Biochemist: How does a nanobody grip a helical surface where exposed hydrophobic side chains lie among acidic ones? That is the problem posed by this site on acyl carrier protein (ACP) from Mycoplasmopsis.

The target sequence is: MNTREIIIKKLQNLTKVKFNEDSLLEDLKIDSLDLAELIIEAEQAFEISIDDNKLNDVKTVKDVILLIENSN

The starting nanobody is: QVQLVESGGGVVQPGRSLRLSCAASGFTGILVVMGWYRQAPGKQRELVASIEILGGTTNYADSVKGRFTISRDNSKNTMYLQMNSLKPEDTAVYYCATLSLSRRTLVLETHWGQGTQVTVSS

This is the structural model for those sequences.
């Protein structure tokens, strides 16, 4: 399972809202704490260090996926 | 070390506007929420406005809805509070506050600025 599939599956577990990569995170009704925990879990699982300044620019599901993929 | 640098307070007449700024730096965890609180003399500190860093959701106290706007400059971790149609009851010390999630302990950490005085009087 590639990085994209893993992240989408994790997001599916955090929301009841159906979404695609173009969906805004704010529309998913996910607790901001749960999102922060997902980021930390991704750092540990993929052994990466995500730039906190780039987190500020995340708005969509795709943005999260690309942030994690590009931090390696 | 976390640093919150506030600016923009002052003395203004009712009906006028002010814009507060808060620059945040030095976090070792993930910044989750930024917000403005205020405390008038003899009163409890109260939430004025907040913004969630991931997703951008904003929240406002009922007393400021439609008059105040919180916003953020993503590139600088700087938060702003635009305060329009100021009233004497808005007189208070305004504090910048942040909530972050520690990567090491997974514990939420709160940090406060020193505060900036806003006085609305004729």
């Amino acid at each position: 399972m590639n990085t994209r599939e893993i992240i989408i599956k994790k997001l599916q577990n955090l929301t009841k809202v159906k979404f695609n990569e173009d969906s805004l995170l704010e529309d998913l009704k996910i607790d901001s704490l749960d999102l922060a925990e997902l980021i930390i879990e991704a750092e540990q699982a993929f052994e990466i260090s995500i730039d906190d300044n780039k987190l500020n620019d995340v708005k969509t599901v795709k943005d999260v996926i690309l942030l994690i993929e590009n931090s390696n | 070390q976390v640093q919150l640098v506030e600016s923009g307070g002052g003395v203004v007449q009712p009906g006028r506007s002010l814009r507060l700024s808060c620059a945040a730096s030095g976090f070792t965890g993930i910044l989750v929420v930024m917000g403005w609180y205020r405390q008038a003399p003899g009163k409890q500190r109260e939430l004025v406005a907040s913004i969630e860093i991931l997703g951008g959701t904003t929240n406002y106290a009922d007393s400021v809805k439609g008059r105040f706007t919180i916003s953020r400059d993503n590139s600088k971790n700087t938060m702003y509070l635009q305060m329009n149609s100021l009233k004497p009851e808005d007189t208070a010390v305004y504090y910048c506050a942040t909530l972050s999630l520690s990567r090491r302990t997974l514990v939420l950490e709160t940090h406060w600025g020193q505060g900036t005085q806003v006085t609305v009087s004729s």

Structural biologist: It has to cover nonpolar atoms while leaving charges paired or in water. None of these binders has been made or assayed, so all structures and outcomes are computed. Numbering runs sequentially along each chain, without an antibody scheme.

Biochemist: What happens with V32Y+R103M, in the binder's CDR1 and CDR3 loops?

Structural biologist: This variant is predicted to bind far worse than the start. Binder V32 originally rests against target S32, while R103 lies against target I40 and forms salt bridges with E43 and D52. Methionine cannot pair with those acids, and tyrosine adds bulk. Either could matter, but the variant has no reliable pose to inspect.

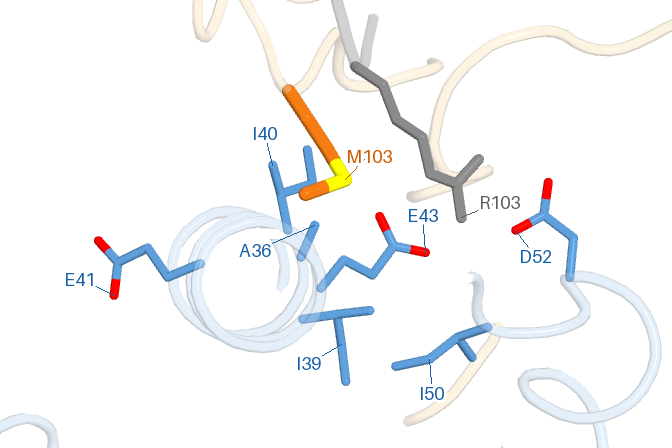
R103M, laid onto the earlier design's pose near target I40, E43 and D52, with the old side chain gray, the new one orange and target residues blue. Dashes in these pictures mark polar contacts in a single prediction; the discussion ignores those that don't recur across predictions.

Biochemist: And G29K+L101F, in the same two loops?

Structural biologist: The pair is expected to reduce affinity sharply. In the starting binder, G29 only grazes target D52, but L101 nestles among target L33, A36, E37 and I40. The new contacts are uncertain. A rigid ring may fit that patch poorly, though the lysine could also contribute.

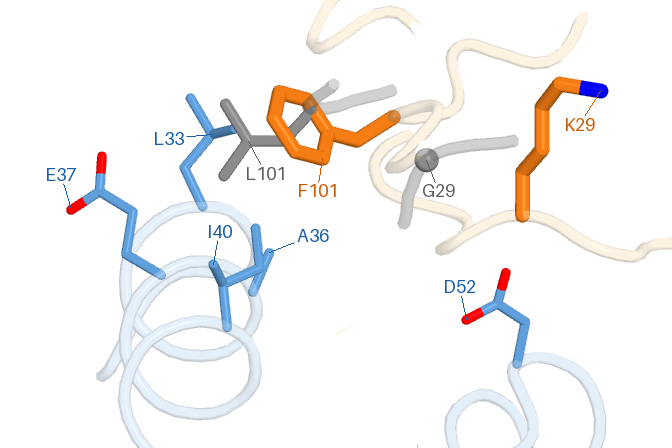
G29K+L101F, with target L33, A36, E37, I40 and D52.

Biochemist: What about I30R+L54G, in CDR1 and CDR2?

Structural biologist: It is predicted to weaken binding. Binder I30 covers target A36, I39 and I40, and binder L54 meets target L35. The variant cannot be placed with confidence, but it puts a charge at one nonpolar contact and removes the side chain from another.

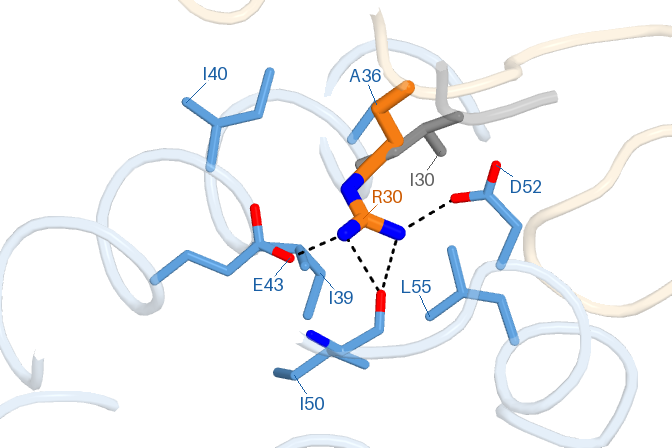
I30R, with target A36, I39 and I40.

Biochemist: How does L101G+L106M fare, both in CDR3?

Structural biologist: It is predicted to be highly damaging. Both binder leucines originally touch target I40. No dependable pose emerges, but glycine plausibly leaves the patch under L101 uncovered and loosens the loop. Methionine's share cannot be separated.

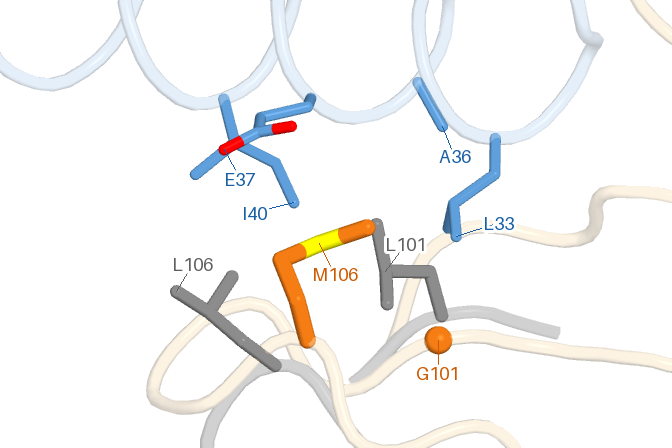
L101G+L106M, with target L33, A36, E37 and I40.

Biochemist: Staying in CDR3, what of R103S+L108E?

Structural biologist: That variant is predicted to bind worse. Serine is too short and uncharged to reproduce arginine's bridges to target E43 and D52, and glutamate puts a charge where leucine met target L33. Both are plausible costs, although the new arrangement is unresolved.

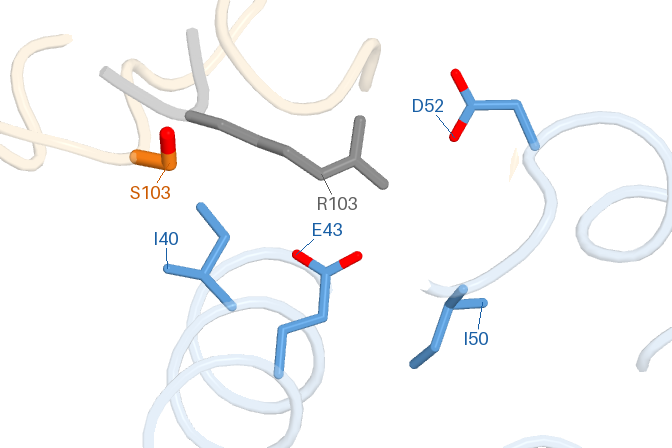
R103S, with target I40, E43, I50 and D52.

Biochemist: What does G29S do alone in CDR1?

Structural biologist: It is predicted to be tolerated, with essentially no change. Serine, like glycine, hardly reaches target D52. Binder L54 picks up contacts with target L55 and V58 without evident benefit, so the starting sequence remains the best design so far.

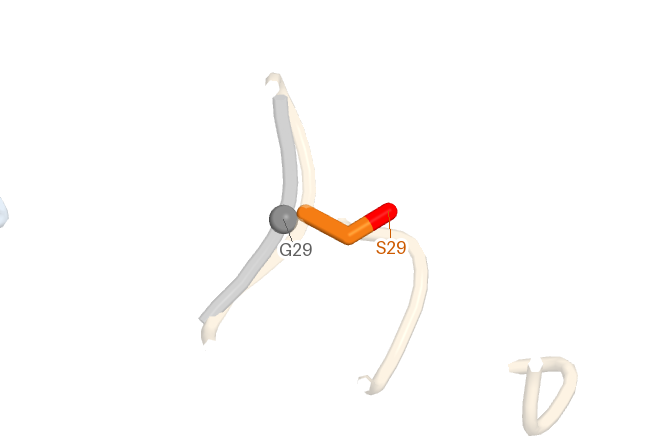
G29S, with no target residue near enough to draw.

Biochemist: And T57R+R103A, in CDR2 and CDR3?

Structural biologist: A large loss of affinity is expected. Binder T57 has no consistent target contact, whereas alanine at 103 removes the group that pairs with target E43 and D52. The pose becomes uncertain. Since net charge is preserved, the arginine's location may matter more than its mere presence.

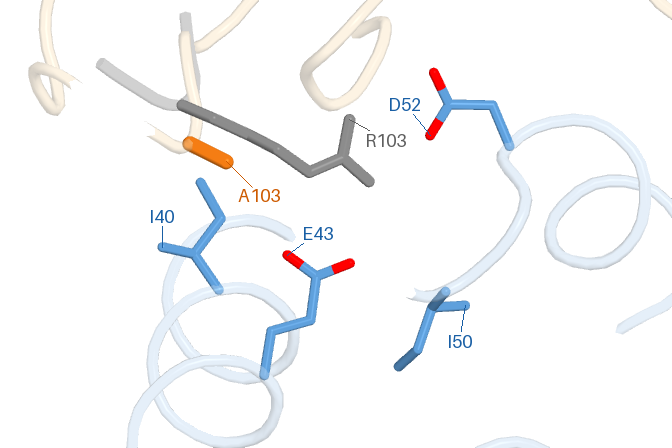
R103A, with target I40, E43, I50 and D52.

Biochemist: What about the CDR3 neighbors, L101N+S102A?

Structural biologist: Together they are predicted to weaken binding greatly. Binder S102 only brushes target I40, while L101 spans the patch from target L33 to I40. Asparagine is near leucine's size but polar, so I suspect lost hydrophobic contact, though there is no trustworthy pose and neither replacement is isolated.

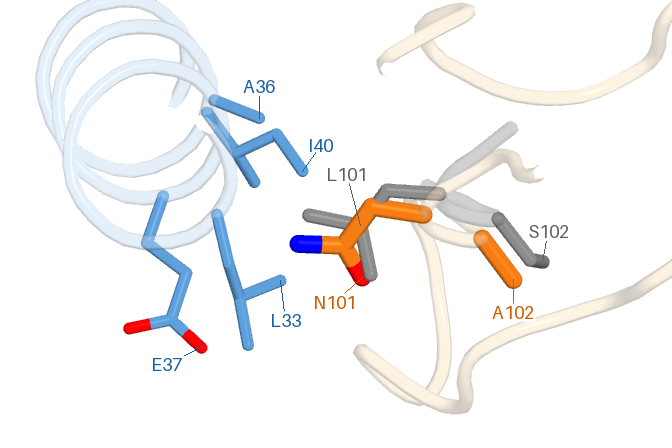
L101N+S102A, with target L33, A36, E37 and I40.

Biochemist: How does L54A+T57G do, within CDR2?

Structural biologist: It is predicted to be advantageous, and becomes the best design so far. Binder residue 54 trades its contact with target L35 for packing and a backbone hydrogen bond with target S32, while residue 57 still has no steady partner. Binder V32 gains target L33, although framework N74 and N77 each lose a hydrogen bond to target N56. The loop may settle differently, but neither replacement can take sole credit. Both carry forward.

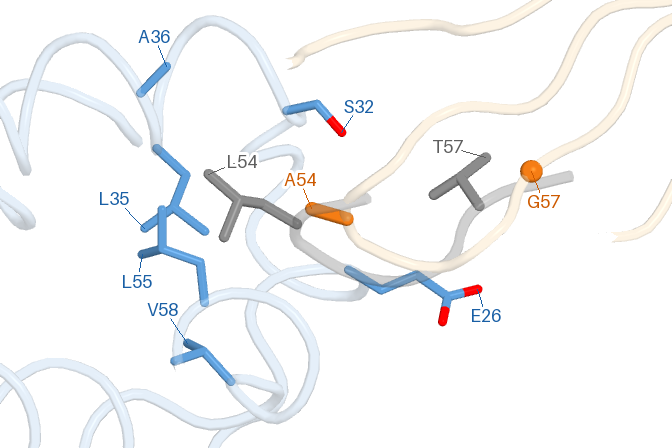
L54A+T57G, with target S32, L35, L55 and V58.

Biochemist: On that background, what does I53S+L101D do, in CDR2 and CDR3?

Structural biologist: It is predicted to bind much worse. Binder I53 only skims target S32 and N56. Aspartate at 101 would bring a negative charge to a largely nonpolar patch beside target E37. That seems the likelier problem, but the variant's contacts cannot be assigned.

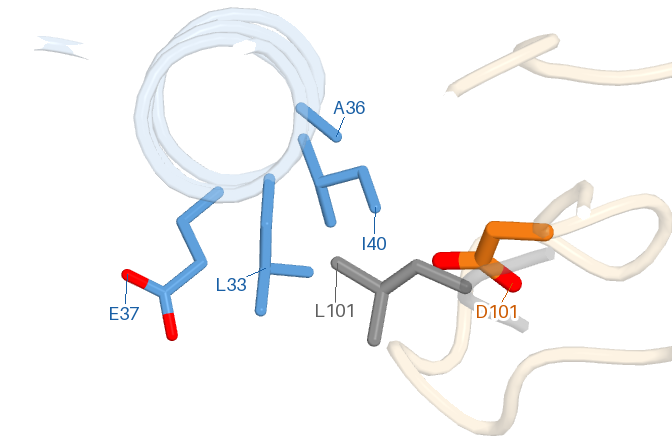
L101D, with target L33, A36, E37 and I40.

Biochemist: And the CDR2 charge reversal, E52K?

Structural biologist: It is expected to reduce affinity. Either side chain makes only glancing contact with target D31 and S32, and binder V32 gains a backbone hydrogen bond to target S32. Lysine near an aspartate sounds attractive, and these contacts do not explain the loss.

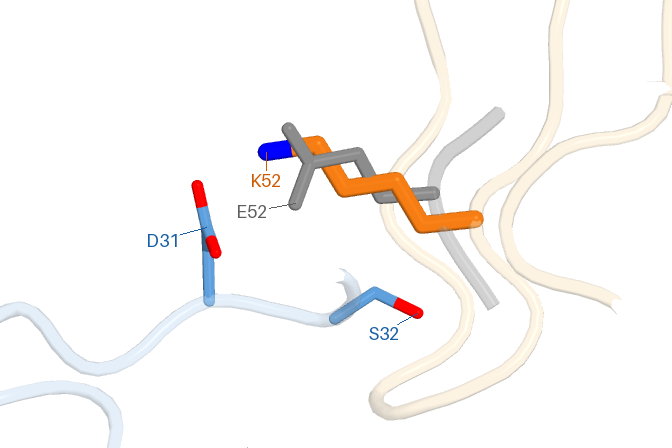
E52K, with target D31 and S32.

Biochemist: What about V32H+R103T, in CDR1 and CDR3?

Structural biologist: The prediction is severely weakened binding. Binder V32 sits against target S32 and L33, where histidine would be larger and more polar. Threonine cannot replace the salt bridges to target E43 and D52. With no credible pose, either explanation stays open.

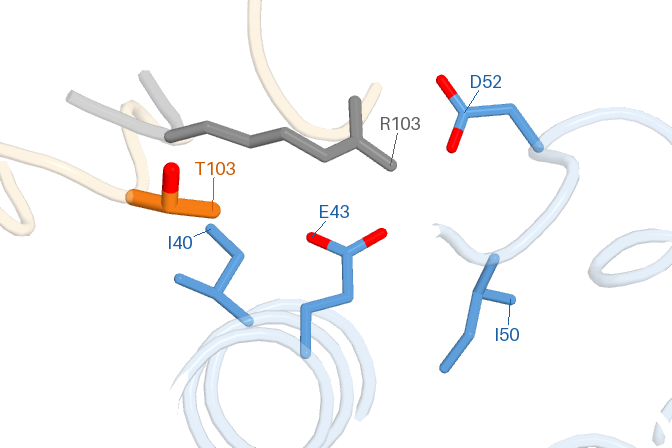
R103T, laid onto the earlier design's pose, with target I40, E43, I50 and D52.

Biochemist: How does I30F fare by itself in CDR1?

Structural biologist: It is predicted to be very damaging. Isoleucine fits against target A36, I39 and I40, whereas phenylalanine yields no settled placement. Both are hydrophobic, which suggests that size and shape matter here.

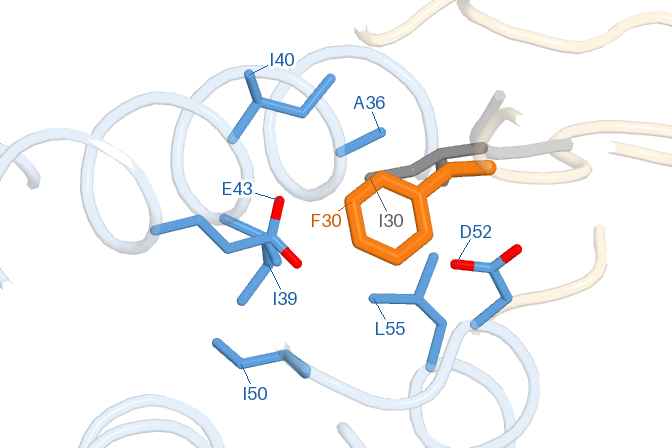
I30F, with target A36, I39 and I40.

Biochemist: And G29T+L108Y, in CDR1 and CDR3?

Structural biologist: Affinity is expected to fall steeply. Binder G29 is at the fringe near target D52, and L108 leans on target L33. Tyrosine may be too bulky, or branched threonine may strain a backbone that accepts serine. The modelled complex is too uncertain to decide.

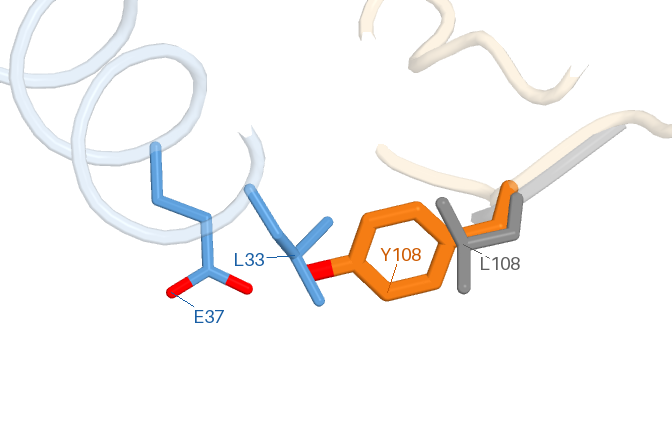
L108Y, with target L33 and E37.

Biochemist: What comes of A54I+S100T, in CDR2 and CDR3?

Structural biologist: This pair is predicted to strengthen binding, and both replacements join the best design so far. Binder I54 keeps the backbone hydrogen bond to target S32 and extends its packing to target L35, A36, L55 and V58. Binder G55 gains a backbone-to-backbone hydrogen bond with target V58, V32 gains a backbone bond to target S32, and E52 settles against target D31. Residue 100 has no steady target contact before or after. Filling the nonpolar patch with isoleucine is the natural explanation, though T100 could help indirectly.

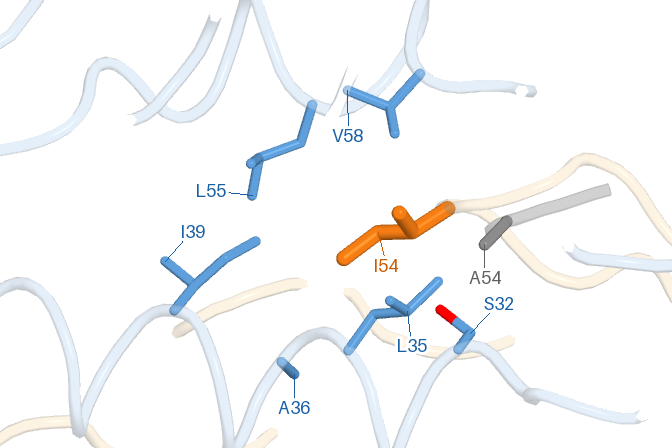
A54I, with target S32, L35, A36, L55 and V58.

Biochemist: From there, what about I53L+R103Y, in the same loops?

Structural biologist: It is predicted to bind far worse. Binder I53 makes only marginal contacts, but R103 lies on target I40, bridges to E43 and D52, and hydrogen-bonds to the backbone of target I50. Tyrosine offers surface without positive charge, probably a poor exchange, although the variant's pose is unreliable and leucine may contribute.

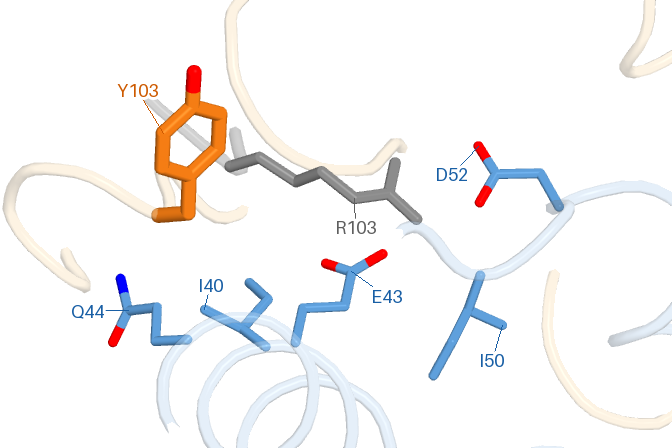
R103Y, with target I40, E43, I50 and D52.

Biochemist: And L99E, in CDR3?

Structural biologist: It is expected to enhance affinity, and is kept. Neither leucine nor glutamate touches the target consistently, and binder E52 loses its packing against target D31. The contacts do not account for the gain, though an effect on loop shape is possible.

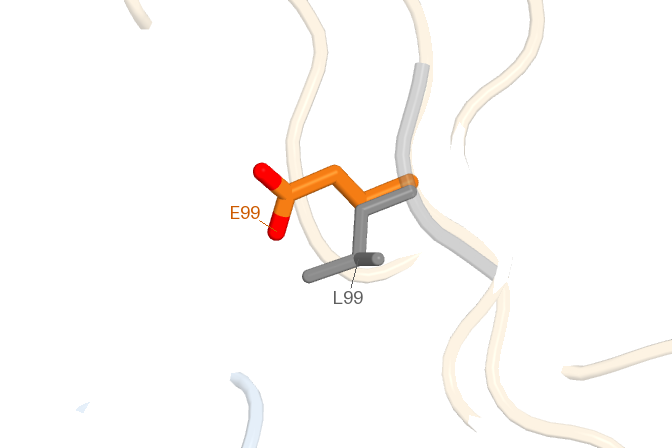
L99E, with no target residue near enough to draw.

Biochemist: Which design is best overall?

Structural biologist: The one carrying L54I+T57G+L99E+S100T. It is predicted to bind far better than the start, with a confidently modelled interface.

Its sequence is: QVQLVESGGGVVQPGRSLRLSCAASGFTGILVVMGWYRQAPGKQRELVASIEIIGGGTNYADSVKGRFTISRDNSKNTMYLQMNSLKPEDTAVYYCATETLSRRTLVLETHWGQGTQVTVSS

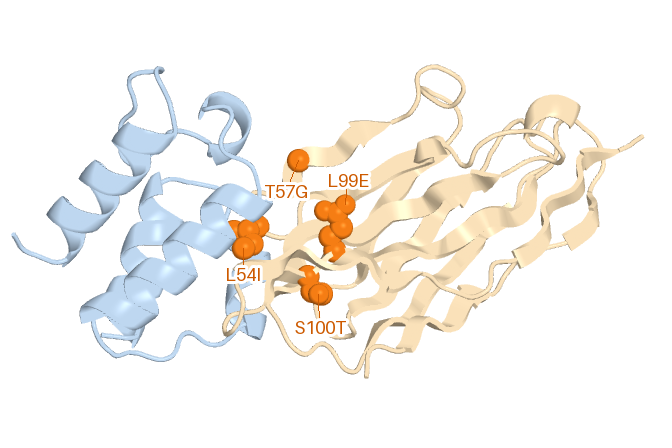
The whole final complex, with the target pale blue, the binder pale orange and side chains that differ from the start as orange spheres.

Biochemist: So what does this target want from a binder?

Structural biologist: The predictions favor aliphatic side chains over the target's helical face: binder I30 on A36 and I40, L101 across L33, A36, E37 and I40, with L106 and L108 flanking it. They favor arginine at binder 103, long enough to cross target I40 and pair with E43 and D52. The best design also has isoleucine at 54 reaching target L35, L55 and V58, and a compact valine at 32. Hydrogen bonds complete the fit, from binder V32, E52 and I54 to target S32, from G55 to target V58, and from framework R72 to target N56.

The clearest replacements to avoid are I30F and E52K, each predicted to be damaging alone. Every variant that replaces binder V32, L101, R103 or L108 is also predicted to bind worse, though always alongside a second replacement. Overall, the predictions favor keeping aromatic bulk and polar groups away from the aliphatic contacts, and keeping the positive charge where it reaches both acids.